The target was a DUF6301 family protein from Microbacteriaceae.

Target sequence: MSMERVVAIVSSLSKGRWLVSEEAALDELQLLGFGNAAETVVELSSGVRQRRVDPVSGIEHASLSSLYGEPTSIFFFVASAPEPASASTTGAYEELVAGLSEELGSPERVWVEQPSPLRWRTGELDVGVQLFDRRDTSVVMVWVEHRTRSQTAENSAR

Starting binder: GVKLSDEDLNFYNDDIREVDLEFENDEGASVELVVDYPIMSPTEIRLFMLAWISSEDDEVPLFLKQTVKNKEEMRKFLEKLVRDLQ

This is the structural model for those sequences.
């Protein structure tokens, strides 16, 4: 999948129609080319639930997160490799960051120290990107989240 | 109960900003929990967590973010999360 397509998906999710309900979120993902929601749900004691959604071709894993049934975020992986940060995952990360920056403006770092996740603030939503660079794998992840609902989910987990 | 030592959490290593925990859940699936965080500050630690719950034919990702006040809150939160993933 091209990073231009990923940016288009993020841009559509940034309109926030998915926030209405879990059903609305799944409908919006389906319009964007994602498939069916899995029956299996990971449920945490905080009330947070995460449900896998069948990905668009070229996206490997996609999930909808909610708190007591209210959507909080959507995340998906757009590149991976069975090795530490490779030319492919680093290249995908850099291309994605450039495309999102053109669309959403300059990102901010989540923390001061390097490396750091990147975040774009757009209305009530945050868009984030992180390259997870591990000893034997690397993954580029994107998420779109409702800022205050995500804070409420964090507070519920305390 | 789940208990995580200072060694499990890399608290003795000032150069490492991540935790990698691996265990088997109650259903026999392999779980890997990766936690990225900034170099510790005494007043705020922001955790970015990615987990993989892997069985024979399936792999389920989990992504969470959390802010905790200090190492002890980080330990308590991660112990609770590991229990939830059991």
């Amino acid at each position: 999948m091209s990073m231009e397509r990923v940016v288009a998906i993020v841009s559509s999710l940034s309109k926030g129609r998915w926030l209405v309900s879990e059903e609305a979120a799944l409908d919006e993902l389906q319009l964007l080319g994602f498939g069916n929601a899995a029956e299996t749900v990971v449920e945490l004691s905080s009330g947070v639930r995460q449900r896998r959604v069948d990905p668009v071709s070229g996206i490997e894993h996609a999930s909808l997160s909610s708190l007591y049934g209210e959507p909080t975020s959507i995340f998906f992986f757009v590149a991976s490799a069975p090795e530490p940060a490779s030319a492919s995952t680093t290249g995908a990360y850099e291309e994605l960051v450039a495309g999102l920056s053109e669309e959403l403006g300059s990102p901010e770092r989540v923390w001061v120290e390097q490396p750091s996740p990147l975040r774009w603030r757009t209305g009530e939503l945050d868009v984030g990107v992180q390259l997870f660079d591990r000893r034997d794998t690397s993954v580029v992840m994107v998420w779109v989240e409702h800022r205050t609902r995500s804070q409420t989910a964090e507070n519920s987990a305390r | 109960g789940v208990k995580l030592s200072d060694e499990d959490l890399n608290f003795y290593n000032d150069d490492i900003r991540e935790v990698d925990l691996e265990f088997e859940n109650d259903e026999g699936a392999s779980v890997e929990l990766v936690v990225d965080y900034p170099i510790m500050s005494p007043t705020e630690i922001r955790l970015f967590m990615l987990a993989w719950i892997s069985s024979e034919d399936d792999e389920v990702p989990l992504f969470l973010k959390q802010t905790v006040k200090n190492k002890e809150e980080m330990r308590k939160f991660l112990e609770k999360l590991v229990r939830d993933l059991q």

All structures and changes in binding described here were computed, and none was measured experimentally.

## Candidate 1: V19Q/F77H

With V19Q/F77H, the binder was predicted to bind worse than the starting design, which remained the reference. Binder position 19 made no consistent target contact, and His77, like Phe77, only grazed the target's Ala157. Both substitutions replaced hydrophobic side chains with polar ones, so they may have unsettled the binder's own fold.

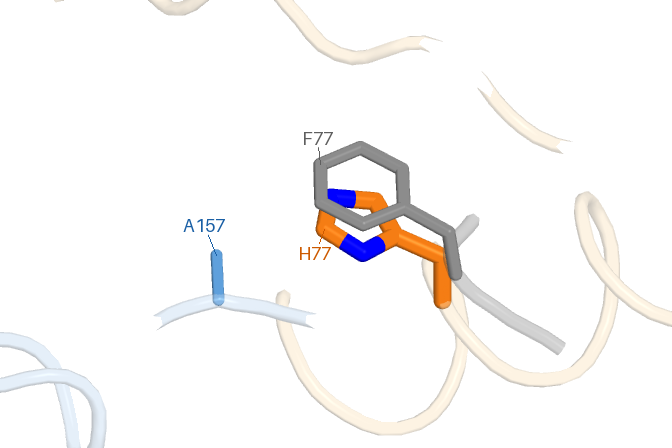
F77H beside target Ala157, with the old side chain gray, the new one orange and target residues blue. Each close-up shows one of several predicted models, with close polar atoms joined by dashes; some don't hold up in repeat predictions, and the text doesn't count them.

## Candidate 2: V34I/L64A

The V34I/L64A variant brought no predicted gain or loss. In the binder's second strand, Ile34 lay against the target's Arg134 as valine had. In the fourth strand, Ala64 lost leucine's contact with target Leu44, but binder Leu62 now reached that residue, perhaps compensating.

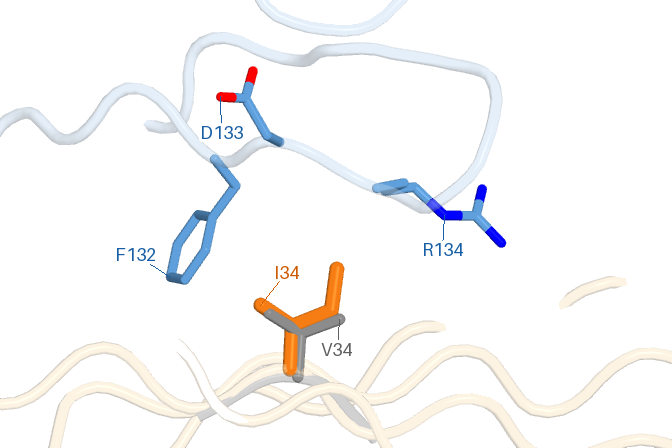
V34I with target Phe132, Asp133 and Arg134.

## Candidate 3: R46I/K80F

The binder carrying R46I/K80F was a far weaker predicted hit than the reference, with no reliable placement on the target. Binder Arg46 had rested against target Trp111 and hydrogen-bonded to the Val110 backbone, a bond isoleucine's side chain cannot make. Binder Lys80 had only brushed the target. Either substitution could have been responsible.

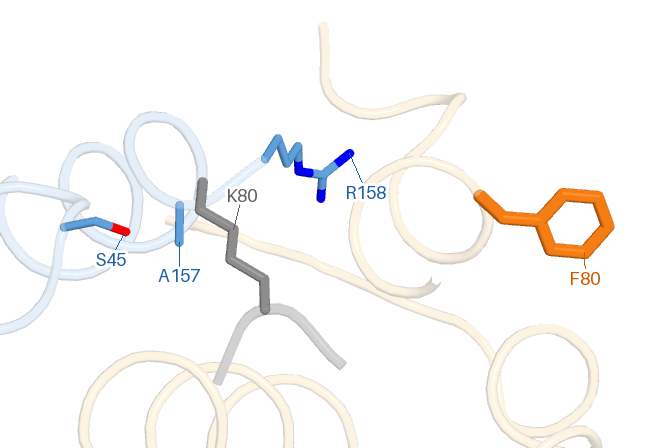
K80F, laid onto the earlier design's pose, near target Ser45, Ala157 and Arg158.

## Candidate 4: Q66L

According to the prediction, Q66L bound worse than the reference. Gln66, in the binder's fourth strand, had hydrogen-bonded to the backbone of target Glu154. Leucine touched Glu154 and Arg158 but could not supply that bond, suggesting that nonpolar contact was a poor replacement here.

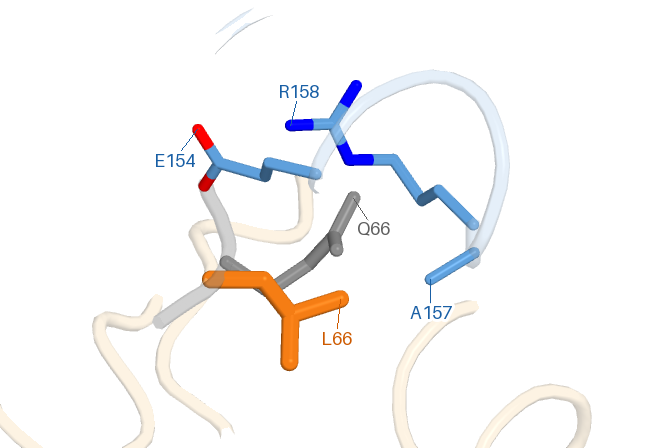
Q66L with target Glu154, Ala157 and Arg158.

## Candidate 5: L81F

The predicted affinity of L81F came out even with the reference. From the binder's helix, both leucine and phenylalanine met the target's Leu44, so this hydrophobic contact apparently accepted a larger side chain without rewarding it.

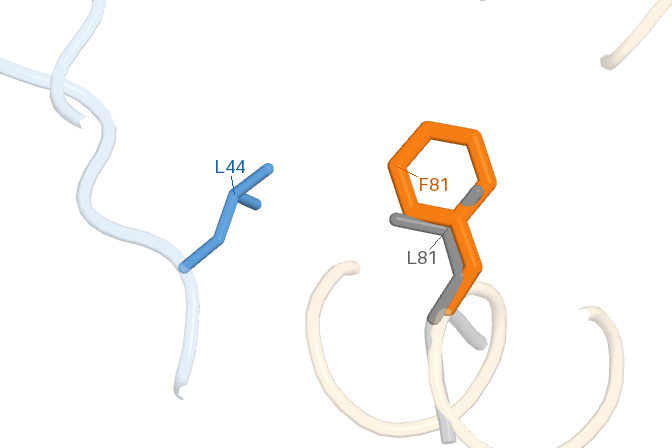
L81F with target Leu44.

## Candidate 6: W52F/R75K

When W52F/R75K was applied, predicted binding stayed flat. Trp52, in the binder's third strand, had lain against target His61 and Phe77. The smaller phenylalanine kept Phe77 and exchanged His61 for Arg134, suggesting that tryptophan was dispensable. Binder position 75 had no lasting target contact with either residue.

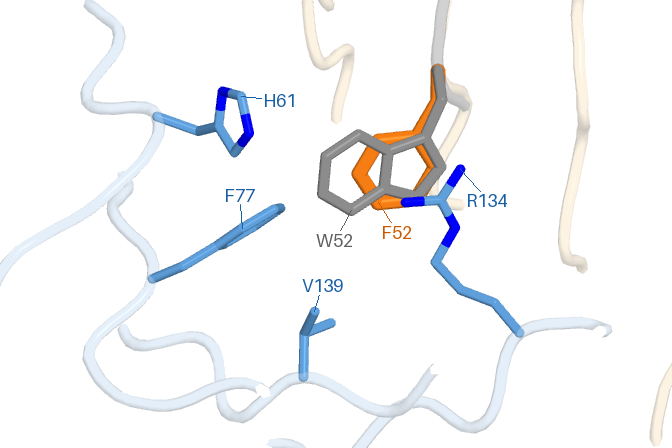
W52F with target His61, Phe77, Arg134 and Val139.

## Candidate 7: V19N/T67V

With V19N/T67V, the binder was expected to bind far worse, and no dependable complex emerged. Binder Thr67 had made backbone hydrogen bonds to target Glu154 and Arg158. Valine has a similar shape but lacks the hydroxyl, while Asn19 again put a polar group in place of valine in the first strand. Their effects could not be separated.

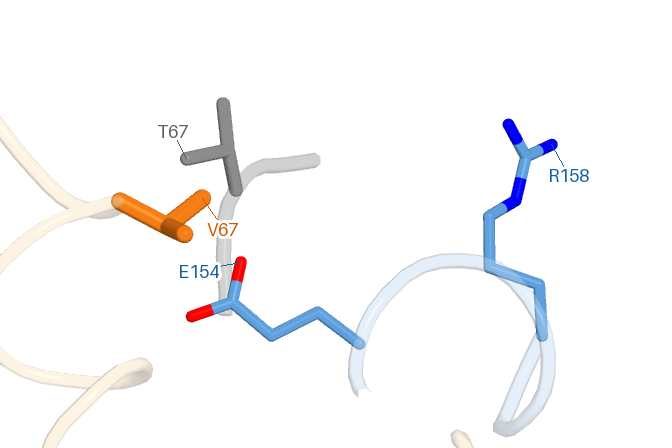
T67V with target Glu154 and Arg158.

## Candidate 8: T67Y

The T67Y variant was one to drop, with far worse predicted binding and no trustworthy pose. This time the loss belonged to binder position 67 alone. Threonine's bonds to the target ran through its backbone, so the bulky ring may have kept that backbone from approaching target Glu154 and Arg158.

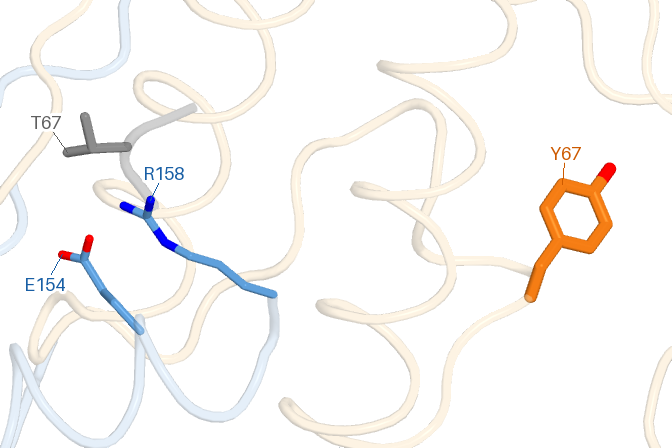
T67Y, laid onto the earlier design's pose, with target Glu154 and Arg158.

## Candidate 9: F63S

The binder with F63S was a weaker predicted hit than the reference. Phe63, in its fourth strand, had nestled against target Phe75, Met141 and Trp143. Serine retained the backbone hydrogen bond to target Gln50 and the Phe75 contact, but no longer reached Met141 or Trp143, probably leaving this hydrophobic patch underfilled.

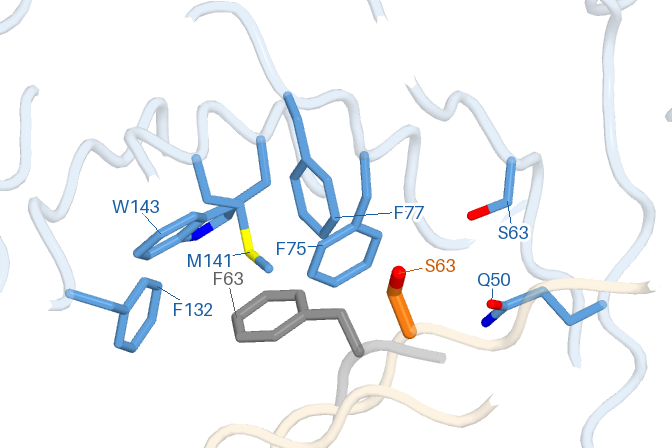
F63S with target Gln50, Phe75, Met141, Trp143 and neighboring residues.

## Candidate 10: N13D/W52I

According to the prediction, N13D/W52I bound about as well as the reference. Binder position 13, in a loop, had no stable target contact before or after. Ile52 kept tryptophan's contact with target His61 but lost Phe77, suggesting that this site did not require an aromatic ring.

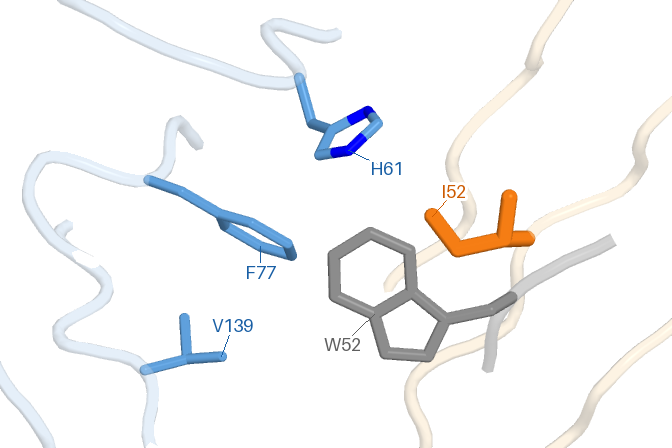
W52I with target His61, Phe77 and Val139.

## Candidate 11: P38N

The predicted affinity of P38N came out ahead, and this variant became the reference. In the binder's second strand, asparagine preserved proline's contact with target Trp111 and added a hydrogen bond to Glu113, which proline could not donate. Binder Glu22 and Glu32 also gained salt bridges to target Arg135 and Arg134, respectively. The Glu22 bridge had appeared in neutral candidates too, making the new hydrogen bond a likelier explanation.

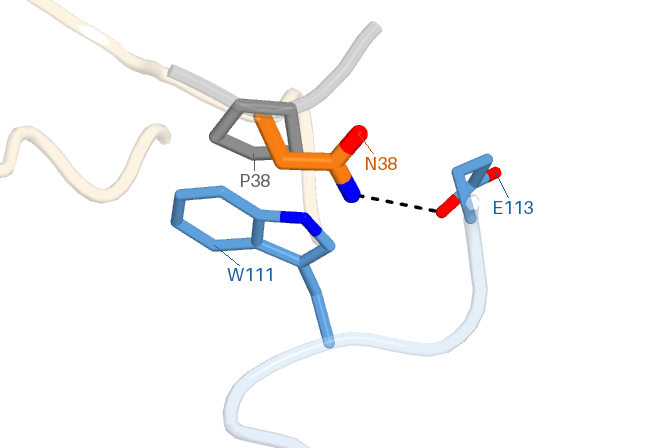
P38N with target Trp111 and Glu113.

## Candidate 12: K80R

When K80R was applied to the new reference, predicted binding stayed level. Lysine and arginine at this position in the binder's helix both hydrogen-bonded to the backbone of target Ala157, so the exchange preserved both charge and contact.

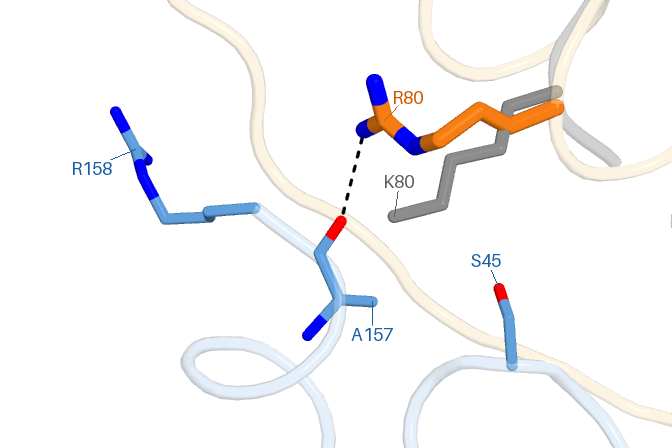
K80R with target Ser45, Ala157 and Arg158.

## Candidate 13: F48Y/W52I

With F48Y/W52I, the binder was predicted to bind better, and both substitutions joined P38N in the reference. Binder Tyr48 met the same target residues as phenylalanine: Val110, Trp111, Pro117, Gln130 and Trp143. Ile52 kept target Phe77 and Arg134 but lost Val139, while binder Glu59 gained a backbone hydrogen bond to target Arg52.

These contacts did not clearly explain the gain. W52I had been neutral alongside N13D, which hinted at a role for Tyr48, but neither substitution was tested alone.

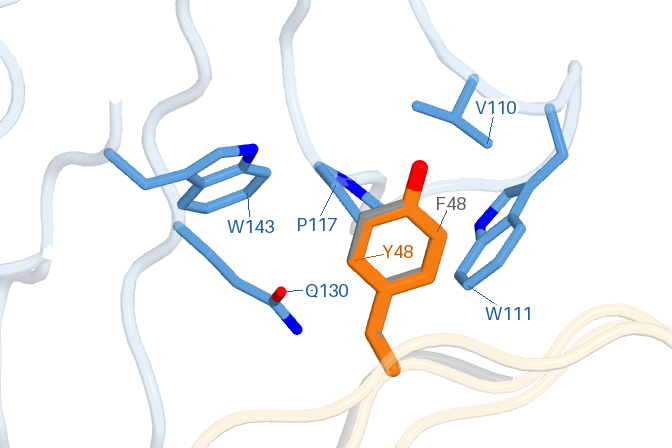
F48Y with target Val110, Trp111, Pro117, Gln130 and Trp143.

## Candidate 14: L62F

The L62F variant was predicted neither to gain nor to lose. In the binder's fourth strand, phenylalanine kept leucine's contacts with target Val42 and Gln50 and extended to Leu44. As at binder position 81, a larger ring near that residue brought no apparent benefit.

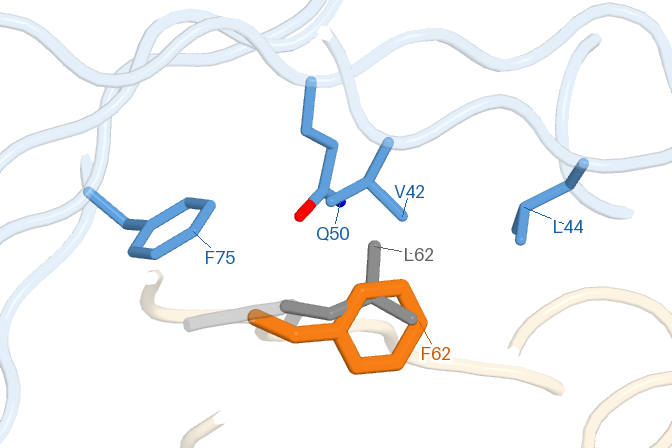
L62F with target Val42, Leu44, Gln50 and Phe75.

## Candidate 15: M49V/K80N

The binder with M49V/K80N was predicted to be a comparable hit to the reference. Val49 gave up methionine's faint contact with target Phe132, and Asn80 hydrogen-bonded to target Ser45, which lysine had only skimmed in this reference. Both binder positions seemed peripheral, and neither substitution was kept.

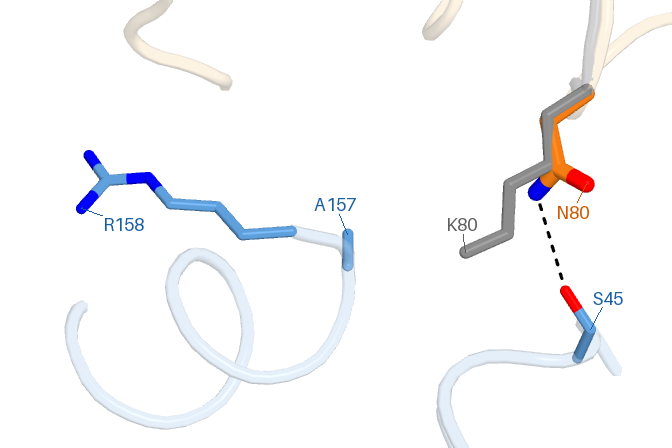
K80N with target Ser45, Ala157 and Arg158.

## What the predictions favored

The best design was candidate 13, carrying P38N/F48Y/W52I. It was predicted to bind better than the starting design, with a confidently modelled interface.

Final binder: GVKLSDEDLNFYNDDIREVDLEFENDEGASVELVVDYNIMSPTEIRLYMLAIISSEDDEVPLFLKQTVKNKEEMRKFLEKLVRDLQ

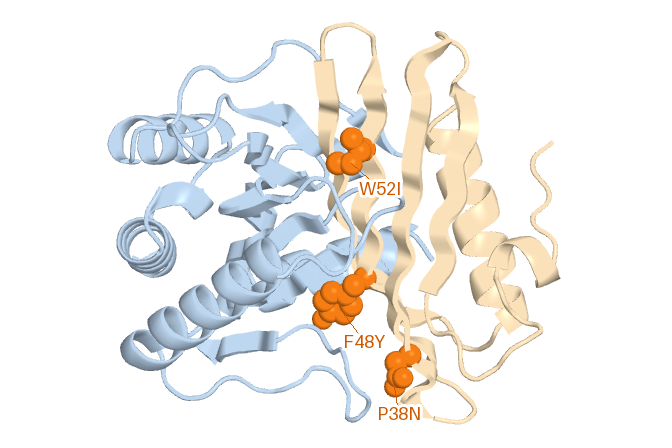
The final complex, with the target pale blue, the binder pale orange and side chains that differ from the start as orange spheres.

The predictions favored a hydrophobic center, with binder Phe63 against target Phe75, Met141 and Trp143, and an aromatic residue at binder position 48 beside target Trp111 and Trp143. Binder Leu50 and Ile52 covered target Phe77, with position 52 accepting several hydrophobic shapes.

Around that center, they favored polar partners: binder Asn38 for target Glu113, Gln66 for the target's Glu154 backbone, and the small Thr67 beside target Arg158. Charges were also matched in the model, though their contributions were not isolated. Binder Glu22, Glu32 and Asp58 faced target arginines, while binder Arg46 and Lys65 faced target glutamates.

The binder substitutions to avoid were serine at 63, leucine at 66 and tyrosine at 67. Polar residues at 19, His77, Val67, Ile46 and Phe80 remained suspect, having been tested only in pairs. Enlarging binder Leu62 or Leu81 to phenylalanine near target Leu44 offered no predicted advantage.